User: How does a nanobody bind a surface where exposed hydrophobic side chains lie among lysines and arginines? My target is the bacterial large ribosomal subunit protein bL17.

Target sequence: MRHQKVGRKFGREKGQRRAFFKSLAAALVMHGKIKTTLPRAKSLRPYVERLVTYAKIGDKSLALRRVGAVLPKVASKKLVSVIAPKYEERKGGYTRVIKLGRRTGDAAHMAYIEFV

Starting nanobody: QVQLVETGGGLVQPGGSLRLSCTASGFTYKNYIDNWVRQAPGKGLEWLSSIFSGDGVTLYADSVKGRFTISRDNAKNTLYLQMNSLQPDDTAVYFCAKLALDPNYELKEYWGQGTQVTVSS

Predicted starting complex, target first:
């Protein structure tokens, strides 16, 4: 996704992407889908799918503790109690990335990432 | 036009405290996440803390948990970072950043220009 940069001139490329994965995962969990750049969506997918795998652990108390280490409480509860049960019989592939073409302005390749 | 302006940086002795402020203008999203991030000399960006606009839940990096407190004054549209027990390795440029979803679920990202914090005898 093309970032709208205000008041910043340098030093945010790679580190900024990694720094926000917790926030991006929380947004995806809370809203079910987000639209961002294709590279960011592809990078986020394995991170979020690991969280779904943790949330599928049969002991809900342990699952909440594991996902709660990186997600806010509301997002953790939704992931464990609402999202993960939908994938009880599935062994991965909990998200998809849908290419949307290029954004006007910077021509960035855009995509949705959403739960299947 | 969204602008984020950090203030409150400066020179402080080890063990001291500072409170950083980040005032936003032109920002109108209702669903967003506020963040503090820092960059020490010669190093990459380090995420420190987040606060969520909806439920106000906070997250902290282990490196600052218990010493730093993120908070927000919605009436002033201002984000704060209270930093206590500062040590020399907290020396960095501190940035505020907002992540928001627009009505089409597109992620928007806004950054301030940063404020310098120096912890030194």
């Amino acid at each position: 996704m093309r970032h709208q940069k205000v008041g910043r001139k340098f030093g945010r490329e790679k580190g900024q992407r990694r720094a926000f994965f917790k926030s991006l995962a929380a947004a995806l969990v809370m809203h079910g889908k987000i639209k961002t750049t294709l590279p960011r969506a592809k990078s986020l997918r394995p991170y979020v799918e690991r969280l779904v795998t943790y949330a599928k652990i049969g002991d809900k108390s342990l699952a909440l503790r594991r996902v709660g280490a990186v997600l806010p409480k509301v997002a953790s509860k939704k992931l464990v109690s609402v999202i993960a049960p939908k994938y009880e019989e599935r062994k991965g592939g909990y998200t998809r990335v849908i290419k949307l073409g290029r954004r006007t302005g910077d021509a960035a390749h855009m995509a949705y990432i959403e739960f299947v | 036009q969204v602008q984020l302006v950090e203030t409150g940086g400066g020179l402080v002795q080890p063990g001291g405290s500072l409170r950083l402020s980040c005032t936003a203008s032109g920002f109108t999203y209702k669903n967003y996440i506020d963040n503090w991030v820092r960059q020490a000399p010669g190093k990459g960006l380090e995420w420190l803390s987040s606060i969520f606009s909806g439920d106000g839940v906070t997250l902290y990096a282990d490196s600052v948990k218990g010493r730093f407190t993120i908070s927000r004054d919605n009436a002033k549209n201002t984000l704060y970072l209270q930093m206590n027990s500062l040590q020399p390795d907290d020396t960095a440029v501190y940035f505020c950043a907002k992540l928001a979803l627009d009505p089409n679920y597109e992620l928007k990202e806004y950054w301030g220009q940063g404020t310098q914090v120096t912890v030194s005898s």

Advisor: It has to cover the nonpolar groups while leaving the charged and polar ones a partner or access to water. Here a target helix presents Phe20, Ser23 and Leu24, a strand offers its backbone at Lys35, and Pro72 and Val74 form another nonpolar patch. Numbering is sequential along each chain, with no antibody scheme applied. All structures and outcomes here are computed rather than measured, so real binding may differ.

User: The binder's Leu59, in CDR2, only grazes the target's Val70, Leu71 and Pro72. Hypothetically, would L59Y make binding worse or better?

Advisor: Worse, by prediction. The design has no reliable bound arrangement, so the tyrosine's contacts are unknown. Its larger ring may be hard to fit beside that stretch of the target.

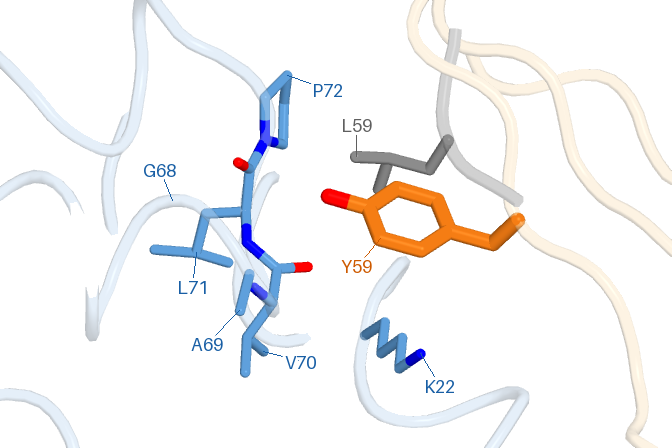
L59Y near target residues Val70, Leu71 and Pro72, with the old side chain gray, the new one orange and the target's residues blue. The close-ups each come from a single predicted structure, whose polar contacts are dashed; the text follows the consensus of the predictions, so the two can differ.

User: In the binder's CDR3, Leu99 rests against the target's Phe20. Does L99F leave affinity intact?

Advisor: No, predicted affinity drops, and the binder cannot be placed with confidence. Several binder residues, including Val37, Ala97 and Trp111, already surround Phe20, so a bulkier residue at position 99 may crowd them.

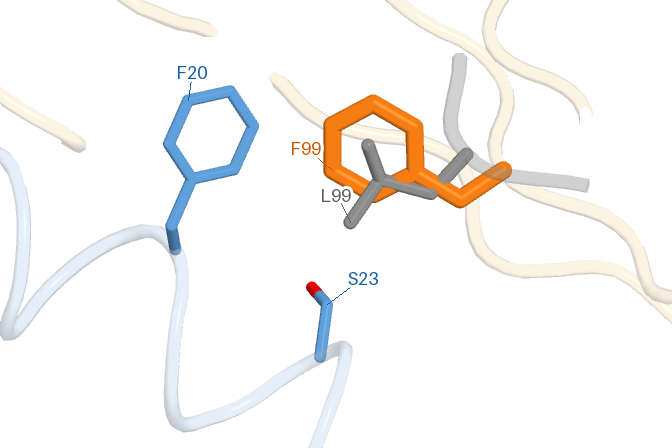
L99F beside the target's Phe20 and Ser23.

User: The binder's Ile33, in CDR1, lies against the target's Ser23. Say whether I33L hurts or helps binding.

Advisor: It is predicted to hurt badly, and no dependable complex emerges. Leucine and isoleucine are the same size, which suggests that the position of the branch matters. The starting sequence remains the best design so far.

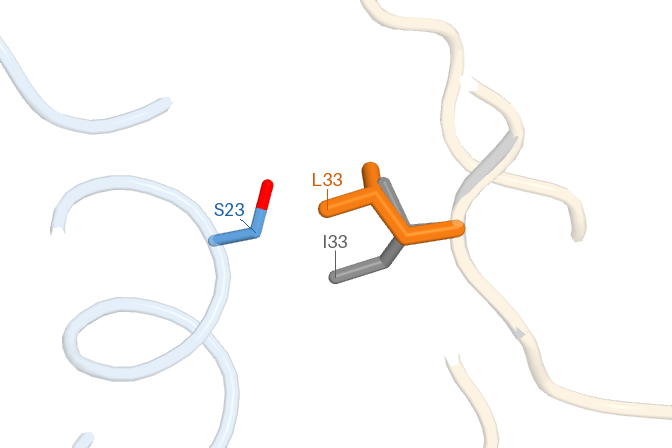
I33L near the target's Ser23, with the variant laid onto the earlier design's pose.

User: Tyr105 in CDR3 touches the target's His31 and Lys33, and its backbone hydrogen-bonds to that of Lys35. Does Y105Q disrupt association?

Advisor: No, modelled association is about the same. Glutamine keeps the backbone bond but gives up the ring's packing, while the binder's Leu107 gains contact with the target's Thr36. The ring appears dispensable, but with no clear gain, the substitution is not kept.

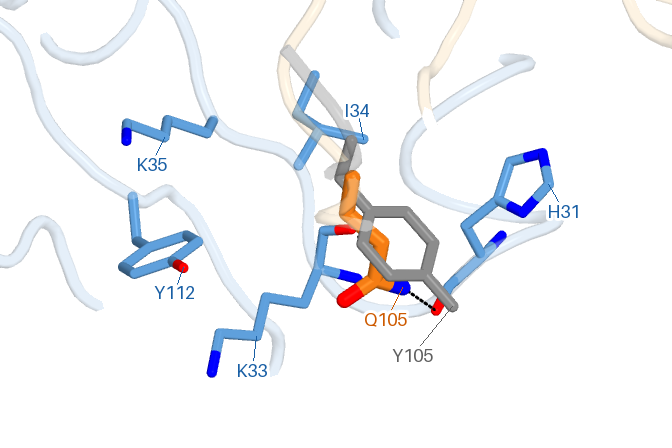
Y105Q with the target's His31, Lys33 and Lys35.

User: Asp55 in CDR2 touches the target's Val74. If the D55G design were made, would it lose grip?

Advisor: No, its grip is expected to stay much the same. Glycine makes no lasting target contact, and the binder's Leu107 again picks up the target's Thr36. The aspartate seems to contribute little in this setting. The starting design stays in place.

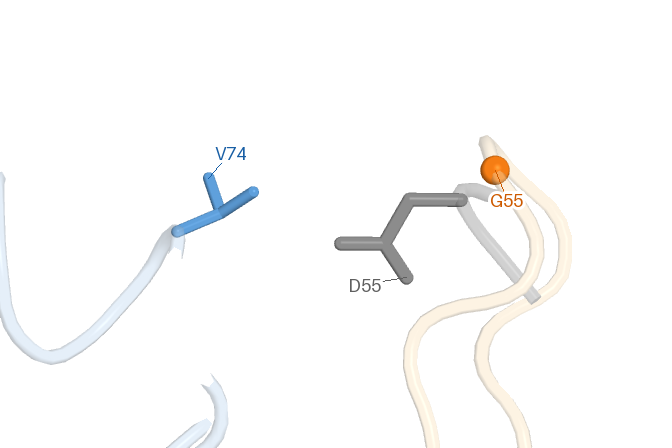
D55G beside the target's Val74.

User: Leu101 in CDR3 sits against the target's His31 and Ile34. Is the L101V design worse at binding than the best design so far?

Advisor: No, it is predicted to be far better. Valine touches the same residues, and the binder's Asp55 gains a hydrogen bond to the backbone of the target's Lys73. A side chain branched at the beta carbon, next to the backbone, may fit this spot better or steady the loop. L101V is carried forward.

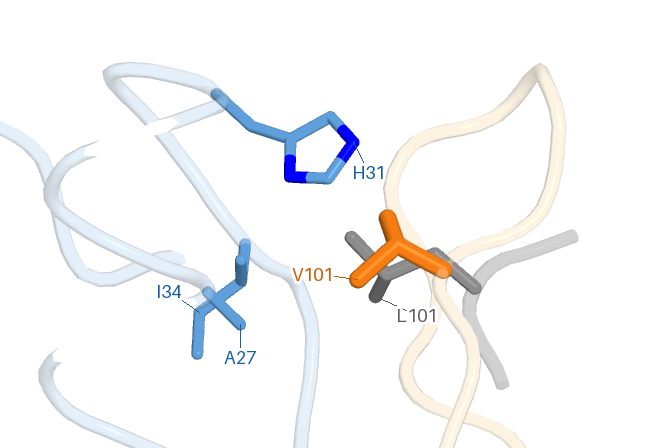
L101V with the target's Ala27, His31 and Ile34.

User: Lys108 in CDR3 has no persistent contact with the target. Hypothetically, would K108Q make this new design bind worse or better?

Advisor: Neither, according to the prediction. Glutamine also stays clear of the target, which probably explains why removing a positive charge makes little difference even against a basic protein. Lys108 stays.

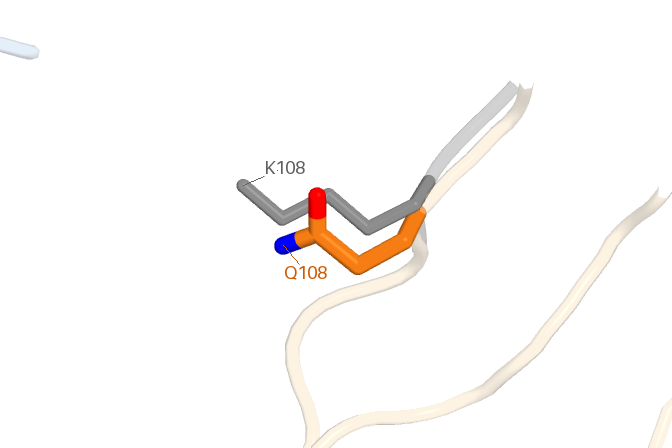
K108Q, with no target residue close enough to be drawn.

User: With Val101 in place, the binder's Ile33 still touches the target's Ser23. Does I33L leave affinity intact in this background?

Advisor: No, computed affinity drops sharply. Leucine still reaches Ser23, but the binder's Tyr105 loses contact with the target's His31. Moving the branch may alter how neighbouring CDR3 is seated, so isoleucine's shape seems to matter in both backgrounds.

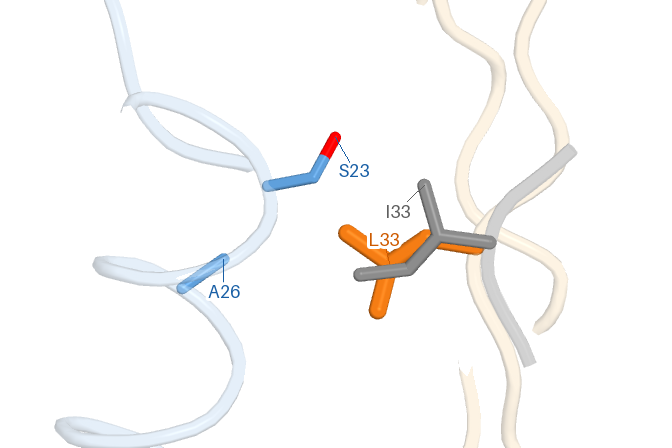
I33L with the target's Ser23 and Ala26.

User: The binder's Tyr105 lies against the target's His31 and Lys33 and pairs backbones with Lys35. Say whether Y105F hurts or helps.

Advisor: It is predicted to do neither. Phenylalanine preserves all those interactions, so the hydroxyl looks unnecessary. Together with the glutamine result, this suggests that the position works mainly through its backbone. Tyrosine is retained.

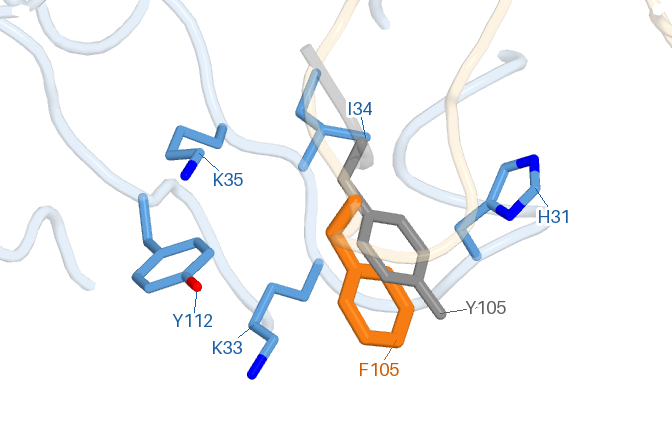
Y105F alongside the target's His31, Lys33 and Lys35.

User: Gly54 in CDR2 makes no stable contact with the target. Does G54I disrupt association?

Advisor: No, association is predicted to improve. Isoleucine reaches the target's Val74, plausibly covering nonpolar surface that glycine leaves exposed, and it may also restrict the loop's motion. G54I joins L101V in the best design so far.

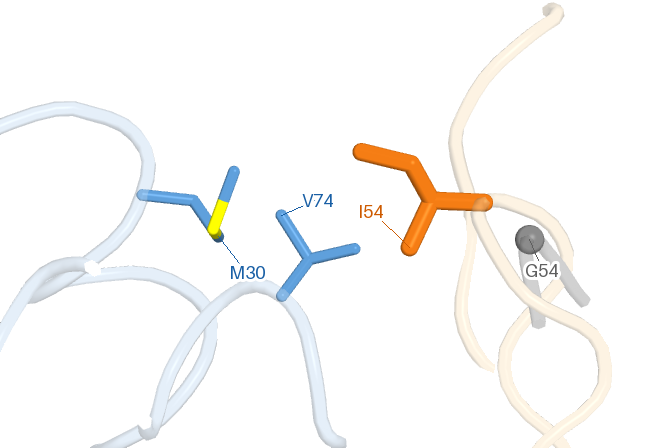
G54I with the target's Met30 and Val74.

User: Nearby in CDR2, Phe52 touches both Ala26 and Pro72 of the target. If the F52L design were made, would it lose grip?

Advisor: Yes, its grip is expected to loosen. Leucine keeps Pro72 but loses Ala26. Elsewhere, the binder's Ser50 gains a hydrogen bond to the target's Ser23, and its Leu59 trades the target's Lys22 for Leu71 and Pro72. The binder also loses the bond from Asp55 to the target's Lys73 and the contact of Tyr105 with His31. The ring probably positions the binder by spanning helix and loop, and Phe52 stays.

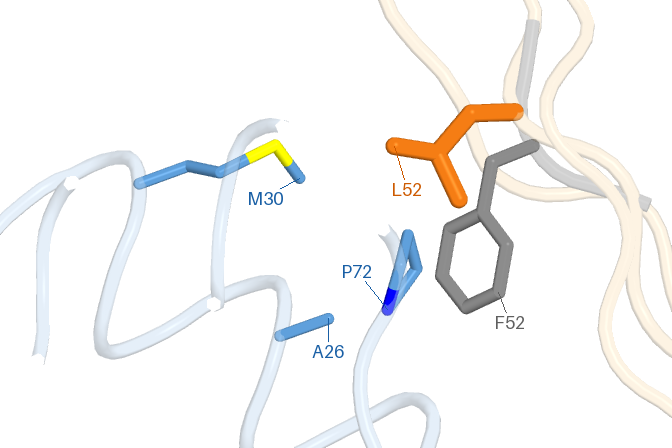
F52L among the target's Ala26, Met30 and Pro72.

User: I33E puts an acid where the binder's isoleucine meets the target's Ser23. Is that design worse at binding than the best design so far?

Advisor: Yes, far worse in the prediction. Glutamate touches Ser23 but gains no hydrogen bond or salt bridge to the target. Besides losing isoleucine's shape, it likely pays for partly burying an unpaired charge.

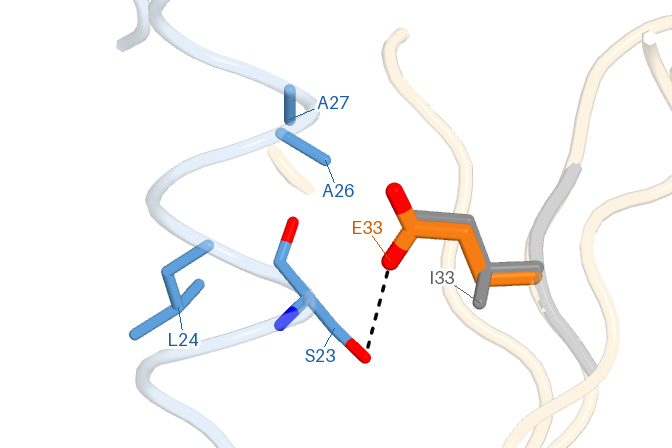
I33E near the target's Ser23, Leu24, Ala26 and Ala27.

User: The binder's Val101 contacts the target's His31 and Ile34. Hypothetically, would V101I make binding worse or better?

Advisor: Neither, as modelled. Isoleucine keeps those contacts and adds the target's Ala27, while the binder's Leu107 reaches the target's Arg40. Since isoleucine is as large as leucine yet performs like valine, beta branching is a likelier explanation than size for the preference here. Val101 is kept.

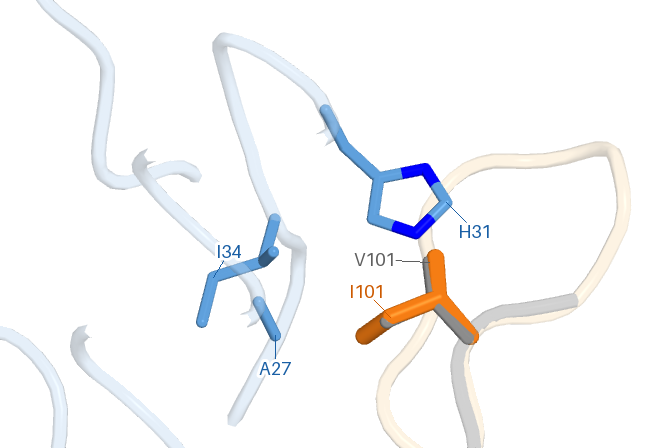
V101I beside the target's Ala27, His31 and Ile34.

User: Glu109 in CDR3 forms a salt bridge with the target's Arg40. Does E109F leave affinity intact?

Advisor: Predicted affinity actually increases. The salt bridge goes, and phenylalanine settles against the target's Phe20. The binder's Leu99 gains the target's Ser23 and Leu24, though its Leu59 loses Lys22. A fuller hydrophobic cluster seems to outweigh an ion pair that must compete with water. E109F is carried forward with G54I and L101V.

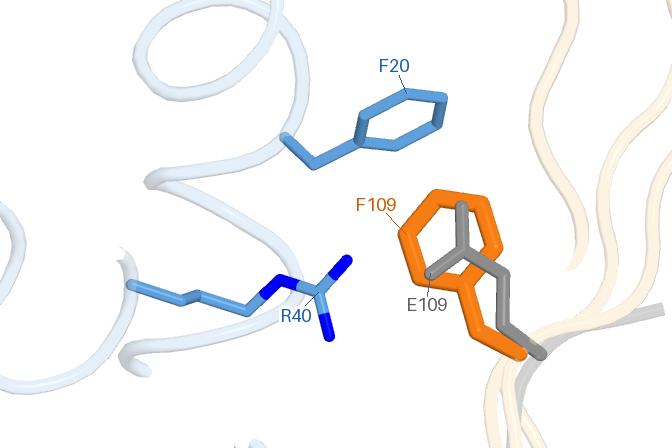
E109F with the target's Phe20 and Arg40.

User: In this design the binder's Ile33 still rests on the target's Ser23. Say whether I33H hurts or helps binding.

Advisor: It hurts predicted binding severely. Histidine touches the target's Ser23, Ala26 and Ala27 and hydrogen-bonds to the Ser23 backbone, but the binder shifts, and its framework Leu45 loses the target's Gln16. The ring may fit only by displacing the binder, so added local contacts need not mean a better interface. Ile33 stays.

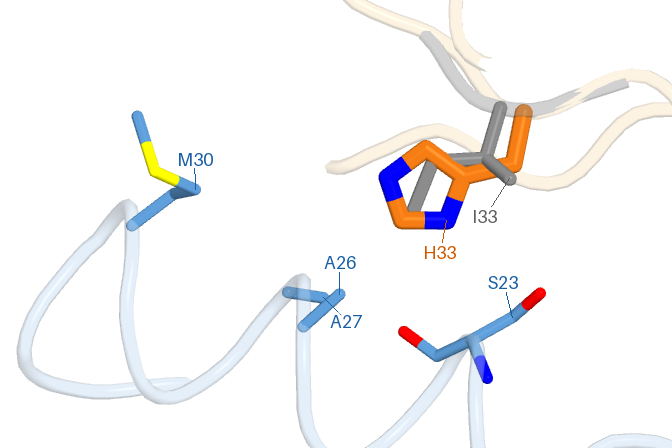
I33H among the target's Ser23, Ala26, Ala27 and Met30.

User: Leu107 in CDR3 nestles against the target's Leu24, Thr36 and Arg40, with a backbone hydrogen bond to Lys35. Does L107Y disrupt association?

Advisor: Yes, it is predicted to disrupt it strongly. Tyrosine keeps the backbone bond and Leu24, but exchanges Thr36 and Arg40 for Ala27, and the binder's Leu99 loses the target's Leu24. The ring is probably too large for leucine's place between helix and strand. Leu107 is retained.

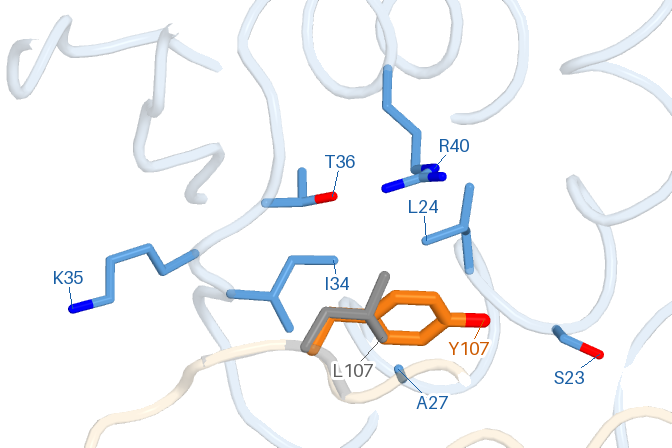
L107Y with the target's Leu24, Ala27, Lys35, Thr36 and Arg40.

User: Asn35 in the binder's CDR1 touches the target's Phe20 and hydrogen-bonds to Ser23. If the N35E design were made, would it lose grip?

Advisor: Yes, its modelled grip loosens. Glutamate makes the same interactions, so the contacts do not explain the loss. A longer, charged side chain may be costly beside the hydrophobic cluster. Asn35 stays.

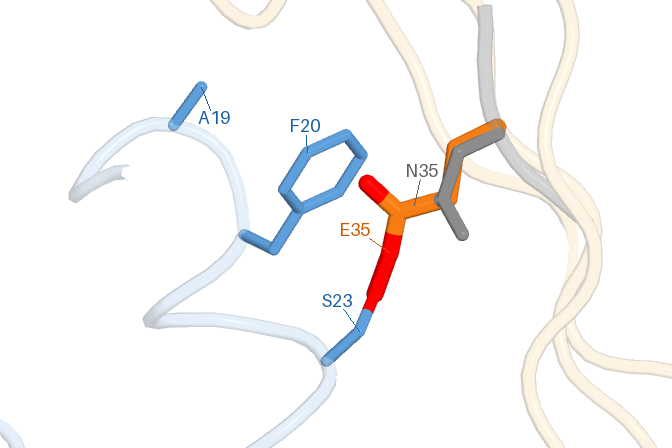
N35E near the target's Ala19, Phe20 and Ser23.

User: The binder's Phe109 leans on the target's Phe20. Is the F109Y design worse at binding than the best design so far?

Advisor: Yes, it is computed to be worse. Tyrosine keeps Phe20 and also touches the target's Arg40, but the binder's Leu99 loses the target's Leu24. Making room for the hydroxyl may disturb the neighbouring packing, and phenylalanine is kept.

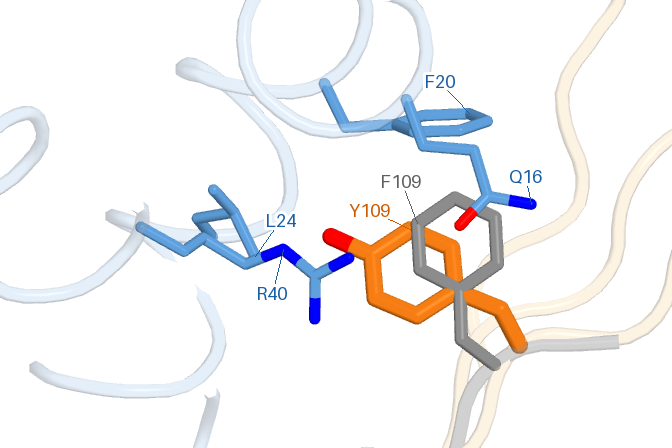
F109Y with the target's Gln16, Phe20, Leu24 and Arg40.

User: F109N replaces that same ring, next to the target's Phe20, with a small amide. Hypothetically, would binding be worse or better?

Advisor: Far worse, by prediction, with no trustworthy placement of the binder. Asparagine offers neither phenylalanine's nonpolar surface nor glutamate's charge for the target's Arg40, which may explain the size of the loss.

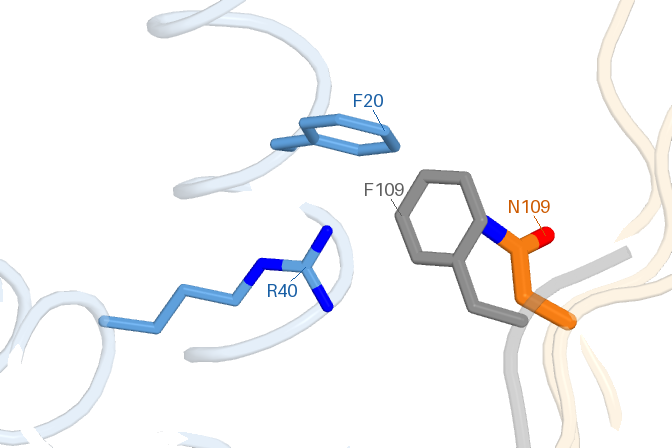
F109N near the target's Phe20 and Arg40.

User: Which design is best overall?

Advisor: The one carrying G54I, L101V and E109F. It is predicted to bind far better than the start, and its interface is modelled with confidence.

Its sequence is: QVQLVETGGGLVQPGGSLRLSCTASGFTYKNYIDNWVRQAPGKGLEWLSSIFSIDGVTLYADSVKGRFTISRDNAKNTLYLQMNSLQPDDTAVYFCAKLAVDPNYELKFYWGQGTQVTVSS

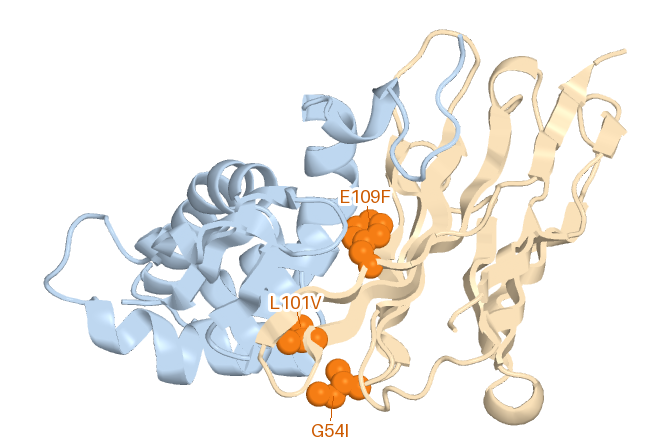
The whole final complex, with the target pale blue, the binder pale orange and the side chains changed by G54I, L101V and E109F as orange spheres.

User: What does this target want from a binder?

Advisor: The predictions favor a close-fitting, mostly hydrophobic enclosure for the target's Phe20, built from the binder's Val37, Leu45, Ala97, Leu99, Phe109 and Trp111. Position 109 does best with phenylalanine, even at the cost of a salt bridge. Along the same target helix, they favor neutral Asn35 bonding to the target's Ser23, isoleucine at binder position 33, and beta-branched valine or isoleucine at 101.

At the target's strand, binder positions 105 and 107 pair with the backbone of Lys35. Position 105 tolerates tyrosine, phenylalanine or glutamine, whereas 107 strongly prefers leucine to tyrosine. In CDR2, the predictions favor an aromatic residue at 52 spanning the target's Ala26 and Pro72. They also favor isoleucine over glycine at 54, although its contact with the target's Val74 is not evident in the final complex, where the binder's Asp55 engages that residue.

They argue against aromatic rings in place of the binder's leucines at 59, 99 and 107, against glutamate at 33 or 35, and against polar groups at 109. Shape appears to matter as much as hydrophobicity, since even exchanging Ile33 for its isomer leucine brings a large predicted loss.